# Stepwise replacements in a nanobody against a PepSY domain protein from *Methylophaga lonarensis*

The target is the propeptide PepSY amd peptidase M4 from *Methylophaga lonarensis*, possibly a single domain of it.

Target sequence: MAMPGTLALADIDHRAARELRLSGKILPLERIIEVVREVKTGIIIETELEFEKGRYIYEVEILDDDGLVWEIELDAATAEILKIELDD

Starting nanobody sequence: QVKLQESGGGLVQPGESLTLSCAVSVRVIRFYGMGWYRQAPGKQREMVASIVGKDLINYLDSVKGRFTVSRDNTKNTVKLQMNSLKPEDTAIYYCNAQGVPRGRLYSYWGQGTQVTVSS

Structure prediction before any mutation:
Amino acid sequence: MAMPGTLALADIDHRAARELRLSGKILPLERIIEVVREVKTGIIIETELEFEKGRYIYEVEILDDDGLVWEIELDAATAEILKIELDD
Amino acid sequence: QVKLQESGGGLVQPGESLTLSCAVSVRVIRFYGMGWYRQAPGKQREMVASIVGKDLINYLDSVKGRFTVSRDNTKNTVKLQMNSLKPEDTAIYYCNAQGVPRGRLYSYWGQGTQVTVSS
């Protein structure tokens, strides 16, 4: 069972994301997508920006050629991949 | 088996420079991320510099403008040029490489090299 975390798991709205990007706290989404495409082939079907455990995280959902949906989490400031798993 | 070996650490005076090098036993192109972390006594390990993907480079704010990370795919090395060293840069420096073979996340670490900047 997925436990949505604290209320800090609420999606960050696009205005807040823009300010974070302009202040240099997170990378532009297009840079995140470049890293994702280097490690996983498929169609990106969803992206979200979250704050969790003191860091900003991009969550990217990818539909692969086999019809499976994968979730990739990346540190939004550095593009470090934190997690890759099948989305239930 | 992937092996990472750091070199270039040592004792220096403030304001001096060091170049750290990390030799990698496989082609570095296989990794989506490579970089340098450091750990000072009593502190958590922190990212100092990283290269992600083709050309994304990150630096810890306190080292920007002084440190430069680079990757040489021909020599299978990752280097950290450290200029204008300060006592607060004293730490064990670790080379790190990250890959996702077959969709699984793997992280590889070297043994570390000591950098000491006298106070």

Every structure and every statement about binding here was computed, not measured at the bench. Residues are numbered sequentially along each chain.

## G53L

The first step replaced G53, in CDR2 of the binder, with leucine. G53L was predicted to bind more tightly than the starting design and became the parent sequence. G53 had made only a marginal contact with the target's E38, whereas L53 packed against E34, V35 and E38 on the target. The backbone hydrogen bond from the neighbouring K54 to E38 disappeared from the model. A likely reason for the net gain is that leucine supplied a hydrophobic side chain where glycine has none, and that this outweighed the lost hydrogen bond.

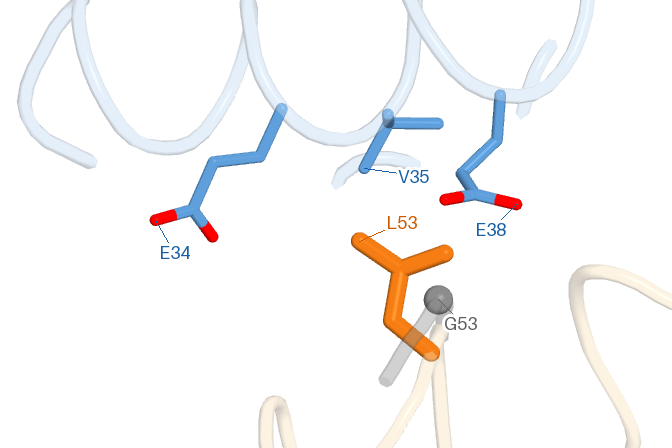
Close-up of G53L with the target's E34, V35 and E38; the old side chain is gray, the new one orange and the target's residues blue. In every panel, a dashed line is a polar contact in that particular model; the discussion ignores those that don't recur across predictions.

## L105I

Next, L105 in CDR3 was exchanged for isoleucine. The replacement was predicted to be deleterious, so the parent sequence was unchanged. L105 had packed on the target's I81 and L82. With I105 the model gave no dependable placement, so its contacts cannot be read. Both side chains are hydrophobic and equal in size; they differ in where the chain branches, and the site may be sensitive to that shape.

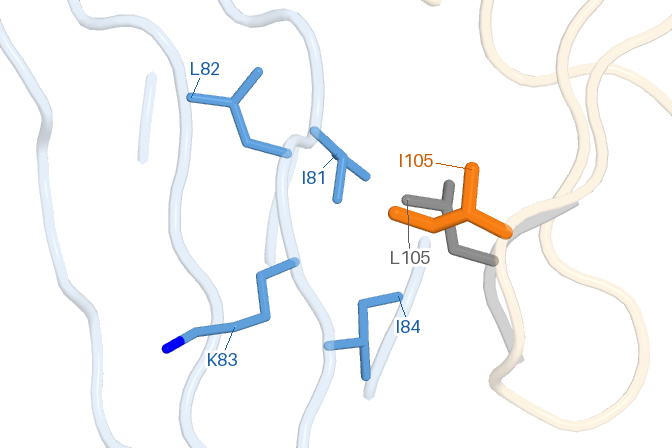
Close-up of L105I with the target's I81, L82, K83 and I84.

## I57T

This step changed I57, in CDR2, to threonine. The complex was predicted to be stabilized, and T57 was carried forward into the parent sequence. Neither I57 nor T57 had a lasting contact with the target, so the contacts do not explain the improvement. Threonine is the more polar of the two, which may suit a position away from the target surface, but that is only a possibility.

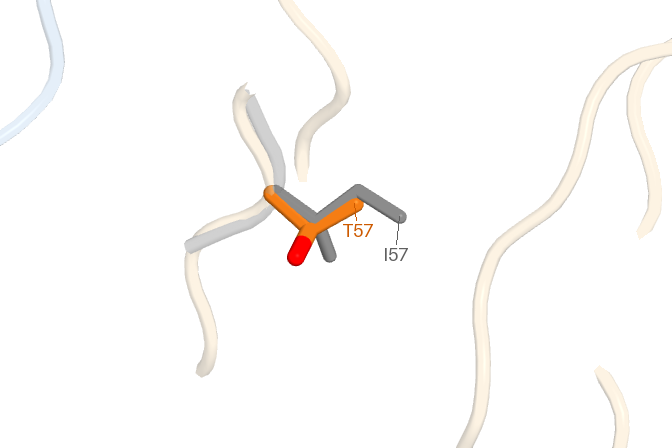
Close-up of I57T, where no target residue is close enough to be drawn.

## L56W

L56, also in CDR2, was replaced with tryptophan. The replacement was predicted to weaken binding by a large margin and was not kept. L56 had packed on the target's L27 and R31; W56 kept only R31. Around it, V52 lost its packing on V35, D55 its salt bridge with R31, and N58 its packing on T78. Two contacts appeared in exchange: a hydrogen bond from the binder's Y37 to E80 and packing of its M47 on T78. Tryptophan is much larger than leucine, and its bulk probably disturbed the neighbouring contacts more than the new ones could repay.

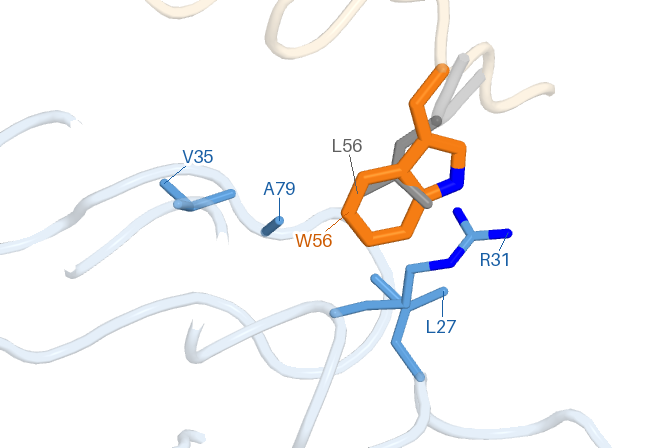
Close-up of L56W with the target's L27, R31, V35 and A79.

## L53Q

The leucine introduced at position 53 was then exchanged for glutamine. L53Q was predicted to be strongly deleterious, and L53 stayed. In the parent sequence, L53 packed on the target's E34, V35 and E38. No reliable pose emerged for the variant, so what Q53 would touch is unknown. Glutamine is similar in length to leucine but polar, which suggests that the hydrophobic character of L53 mattered here, and not merely the space it filled.

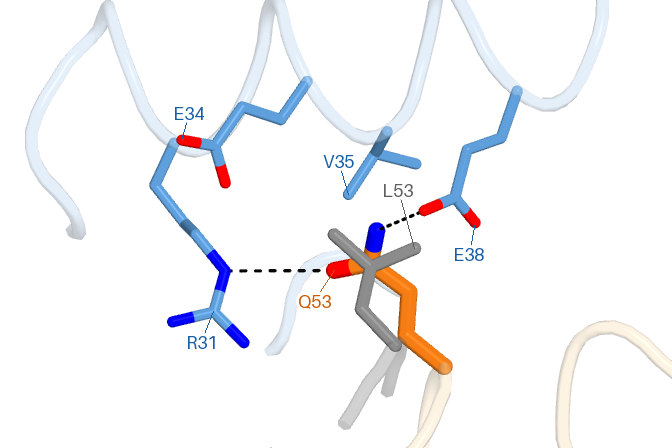
Close-up of L53Q with the target's R31, E34, V35 and E38.

## N58L

In this step N58, near the end of CDR2, became leucine. The variant was predicted to bind far more weakly than the parent sequence and was set aside. The side chain of N58 had formed a hydrogen bond to the backbone of the target's T78 and had also packed on that residue. L58 still packed on T78 and added L27, but it could not form the hydrogen bond. Elsewhere, Y32 lost its packing on V39 and V52 its packing on V35. Extra hydrophobic contact evidently did not compensate, plausibly because leucine has no polar group to satisfy the backbone of T78.

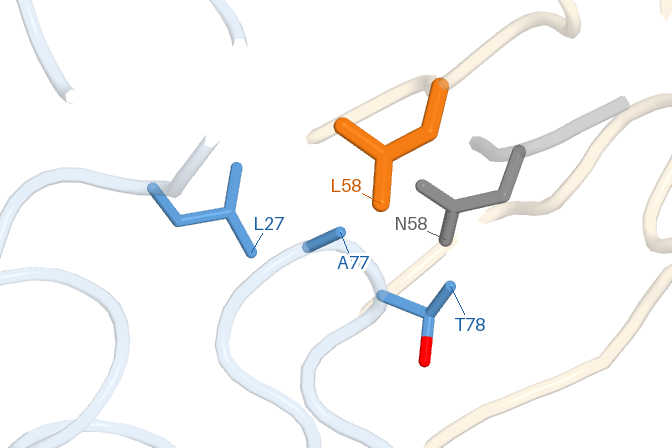
Close-up of N58L with the target's L27, A77 and T78.

## G33R

G33, in CDR1 beside Y32, was replaced with arginine. This was predicted to strengthen binding, and R33 entered the parent sequence. G33 had no lasting contact with the target. R33 packed on the target's E80 and formed a salt bridge with it. The probable reason is charge: a positive side chain was placed within reach of an acidic residue that glycine could not engage.

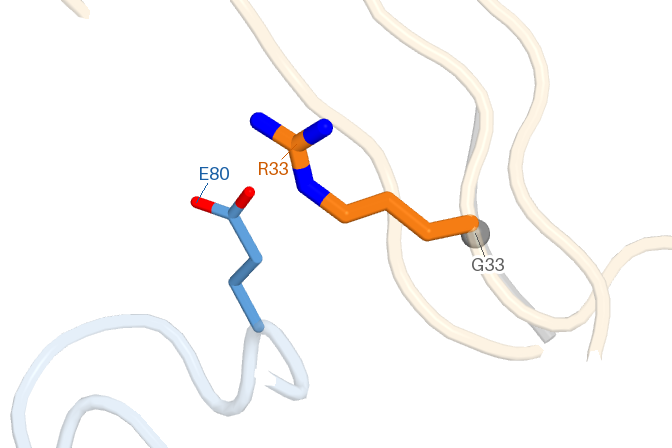
Close-up of G33R with the target's E80.

## L56W with R33 in place

Tryptophan was tried again at position 56, now in a parent sequence that carried R33. Once more the complex was predicted to be greatly destabilized, and L56 was retained. L56 packed on the target's L27 and R31, as before. This time the model did not settle on a trustworthy pose, so no new contacts can be assigned to W56. The result agrees with the earlier attempt, and the size of tryptophan remains the simplest explanation.

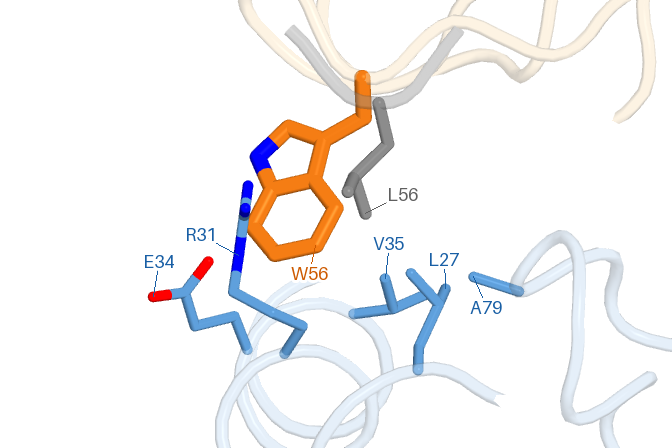
Close-up of L56W, with the variant laid onto the earlier design's pose, and the target's L27, R31, E34, V35 and A79.

## L105E

L105, in CDR3, was next replaced with glutamate. The prediction was a severe loss of binding, and the parent sequence stood. In that parent, L105 packed on the target's I81. E105 came without a credible pose, so its surroundings are uncertain. A negatively charged side chain is a poor substitute for leucine beside a hydrophobic isoleucine, which probably accounts for at least part of the loss.

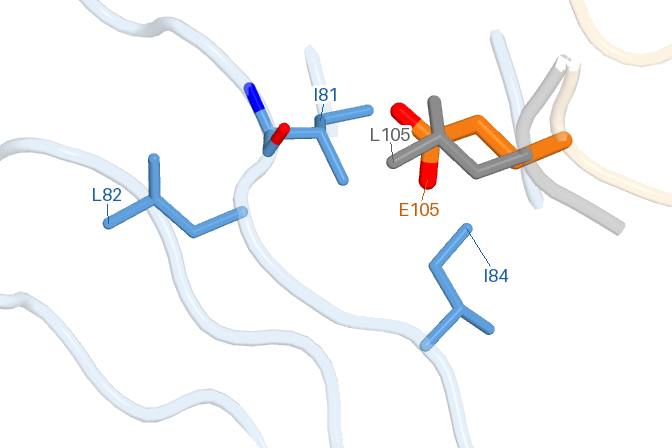
Close-up of L105E, with the variant laid onto the earlier design's pose, and the target's I81, L82 and I84.

## Y106N

The neighbouring CDR3 residue, Y106, was changed to asparagine. Y106N was predicted to be highly deleterious, and Y106 remained. Y106 had no lasting contact with the target, and the variant could not be placed with confidence. The contacts therefore give no reason for the result. Asparagine is smaller than tyrosine and lacks its aromatic ring, so a role for Y106 in supporting the loop is conceivable, though nothing in the contacts demonstrates it.

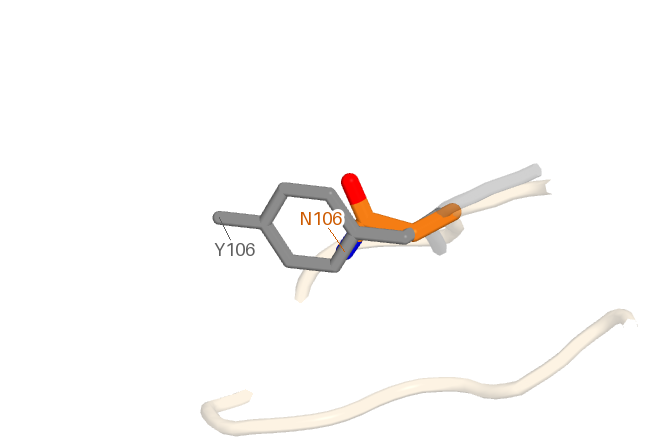
Close-up of Y106N, where no target residue is close enough to be drawn.

## D55M

D55, in CDR2, was replaced with methionine. Predicted binding became much weaker, and the replacement was rejected. D55 had formed a salt bridge with the target's R31. M55 was left with only slight contacts to R31 and E34, and V52 lost its packing on A79. Methionine is uncharged and cannot pair with arginine, so the missing salt bridge is the likeliest cause.

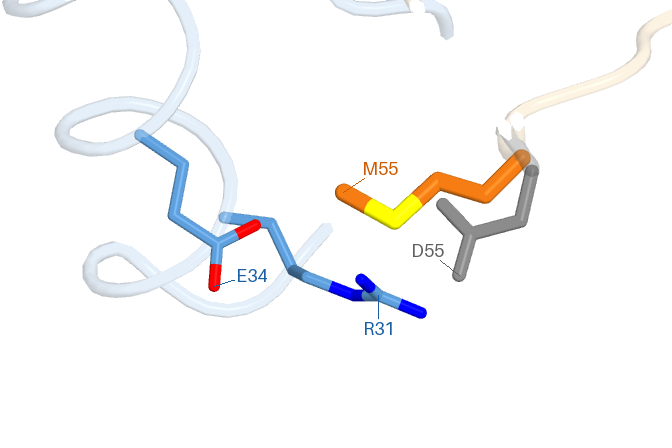
Close-up of D55M with the target's R31 and E34.

## D55G

The same aspartate was then exchanged for glycine. This too was predicted to destabilize the complex severely, and D55 was kept. The salt bridge between D55 and the target's R31 was again at stake, and glycine has no side chain with which to make it. The variant's pose was too uncertain to show what else changed. Since methionine and glycine differ greatly in size yet both fared badly, the negative charge is the feature most likely to matter.

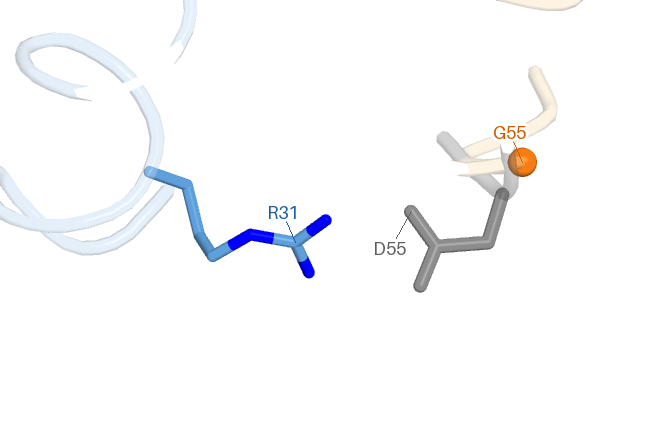
Close-up of D55G, with the variant laid onto the earlier design's pose, and the target's R31.

## L56Q

Glutamine was tried in place of L56. The variant was predicted to bind far less tightly, so L56 stayed in the parent sequence. L56 packed on the target's L27 and R31, while Q56 had no pose firm enough to interpret. Glutamine is much closer to leucine in size than tryptophan is, but it is polar, and that probably suits the hydrophobic L27 poorly.

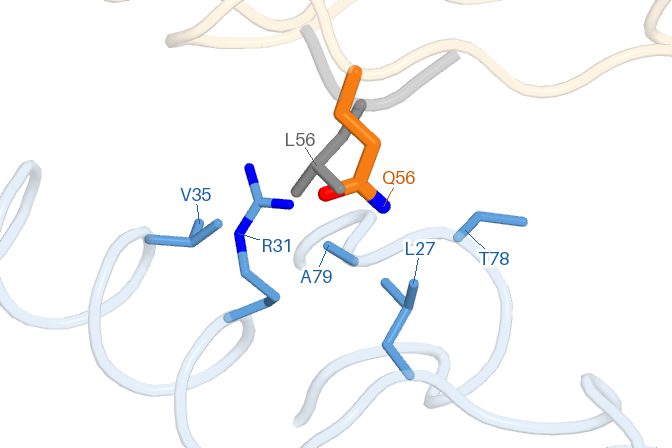
Close-up of L56Q, with the variant laid onto the earlier design's pose, and the target's L27, R31, V35, T78 and A79.

## L53S

At position 53, leucine was replaced with serine. The replacement was predicted to be deleterious, though not drastically so, and L53 was retained. L53 had packed on the target's E34, V35 and E38; S53 made only a faint contact with E38. The binder also shifted on the target. In the new pose, the side chain of R33 gained hydrogen bonds to the backbone of T78 and A79 and packed on A79, while Y32 lost its packing on V35 and V39 and its hydrogen bond to the backbone of I81. Serine is small and polar, so it probably could not replace the hydrophobic packing of leucine.

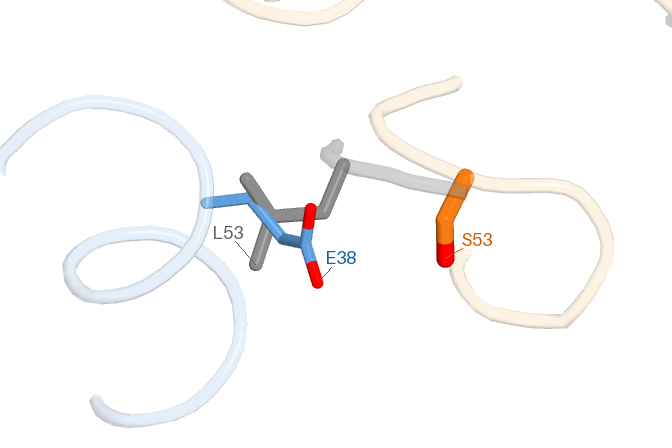
Close-up of L53S, with the old binder laid onto the new pose, and the target's E38.

## R33N

The arginine at position 33 was exchanged for asparagine. The model predicted a large loss of binding, and R33 was kept. R33 had packed on the target's E80 and formed a salt bridge with it. No dependable pose was obtained for N33. Asparagine is polar but neutral and shorter than arginine, so it cannot supply the charge that pairs with E80, which is the probable reason for the loss.

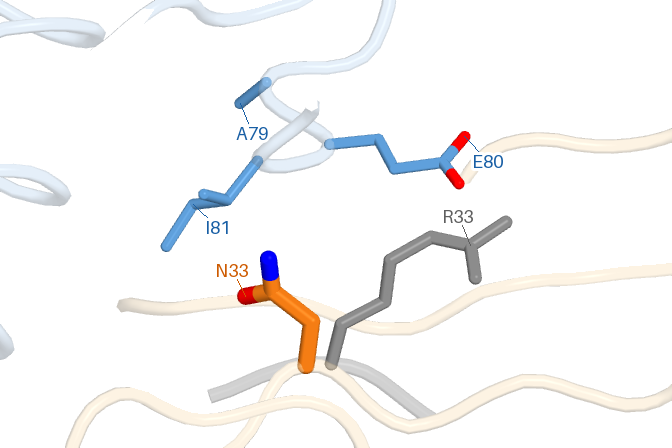
Close-up of R33N with the target's A79, E80 and I81.

## Y32M

In this step Y32, in CDR1, became methionine. Binding was predicted to weaken greatly, and the parent sequence was left as it was. Y32 had packed on the target's V35, V39 and I81, and its side chain had formed a hydrogen bond to the backbone of I81. M32 kept only the packing on I81. Methionine is hydrophobic but has neither an aromatic ring nor a hydroxyl group, so it probably could not match both roles of tyrosine.

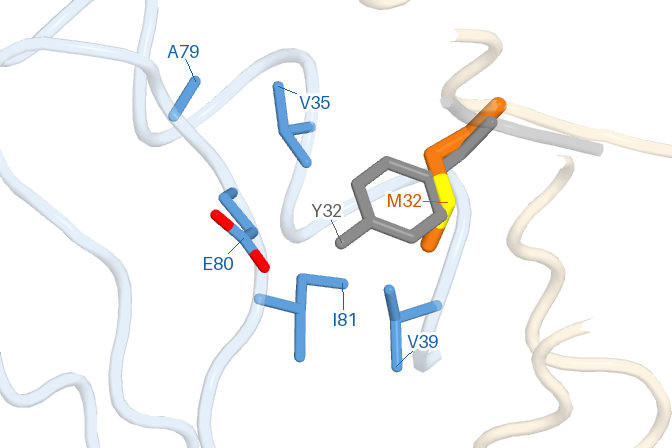
Close-up of Y32M with the target's V35, V39, A79, E80 and I81.

## The final design

Y32M was the last step. The best design overall is therefore the parent sequence reached with G33R, which combines G53L, I57T and G33R. It is predicted to bind much more tightly than the starting design, and its modelled interface carries moderate confidence.

Final nanobody sequence: QVKLQESGGGLVQPGESLTLSCAVSVRVIRFYRMGWYRQAPGKQREMVASIVLKDLTNYLDSVKGRFTVSRDNTKNTVKLQMNSLKPEDTAIYYCNAQGVPRGRLYSYWGQGTQVTVSS

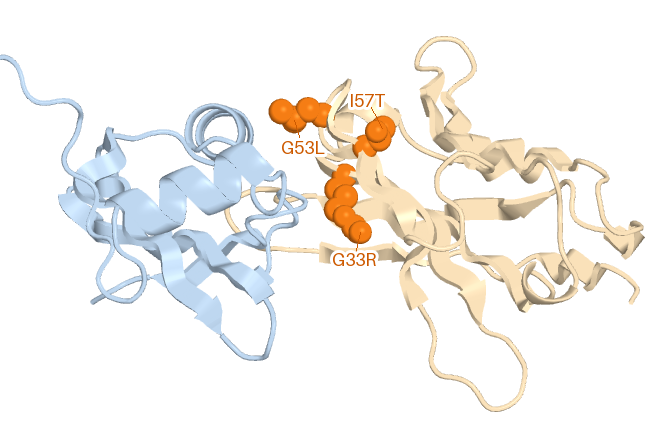
The whole final complex, with the target pale blue, the binder pale orange, and the side chains that differ from the start (R33, L53 and T57) as orange spheres.

## What this target wants from a binder

The predictions favor a binder that sets hydrophobic side chains against the target's V35, V39, I81 and L27, and places charges opposite R31 and E80.

In CDR1, position 32 favors tyrosine, which combines packing with a hydrogen bond; methionine, the only alternative tried, fell well short. Position 33 favors arginine, whose positive charge suits E80, over both glycine and asparagine.

In CDR2, position 53 favors leucine over glycine, glutamine and serine, which points to a hydrophobic side chain near V35. Position 55 calls for a negative charge to pair with R31, since neither methionine nor glycine was tolerated. Position 56 favors leucine: tryptophan is probably too large and glutamine too polar. Position 58 favors asparagine over leucine, so added hydrophobicity is not always an advantage. Threonine was preferred to isoleucine at position 57, for reasons the contacts do not reveal.

In CDR3, position 105 favors leucine; even isoleucine was predicted to be worse, and glutamate much worse. Y106 is best left alone, although its role is unexplained. V52 and V100 also pack on the target in the final model, but neither was varied, so their importance is untested.

What to avoid, then, is removing the charges that face R31 and E80, putting polar or charged side chains at the leucine positions, and forcing a bulky ring into position 56.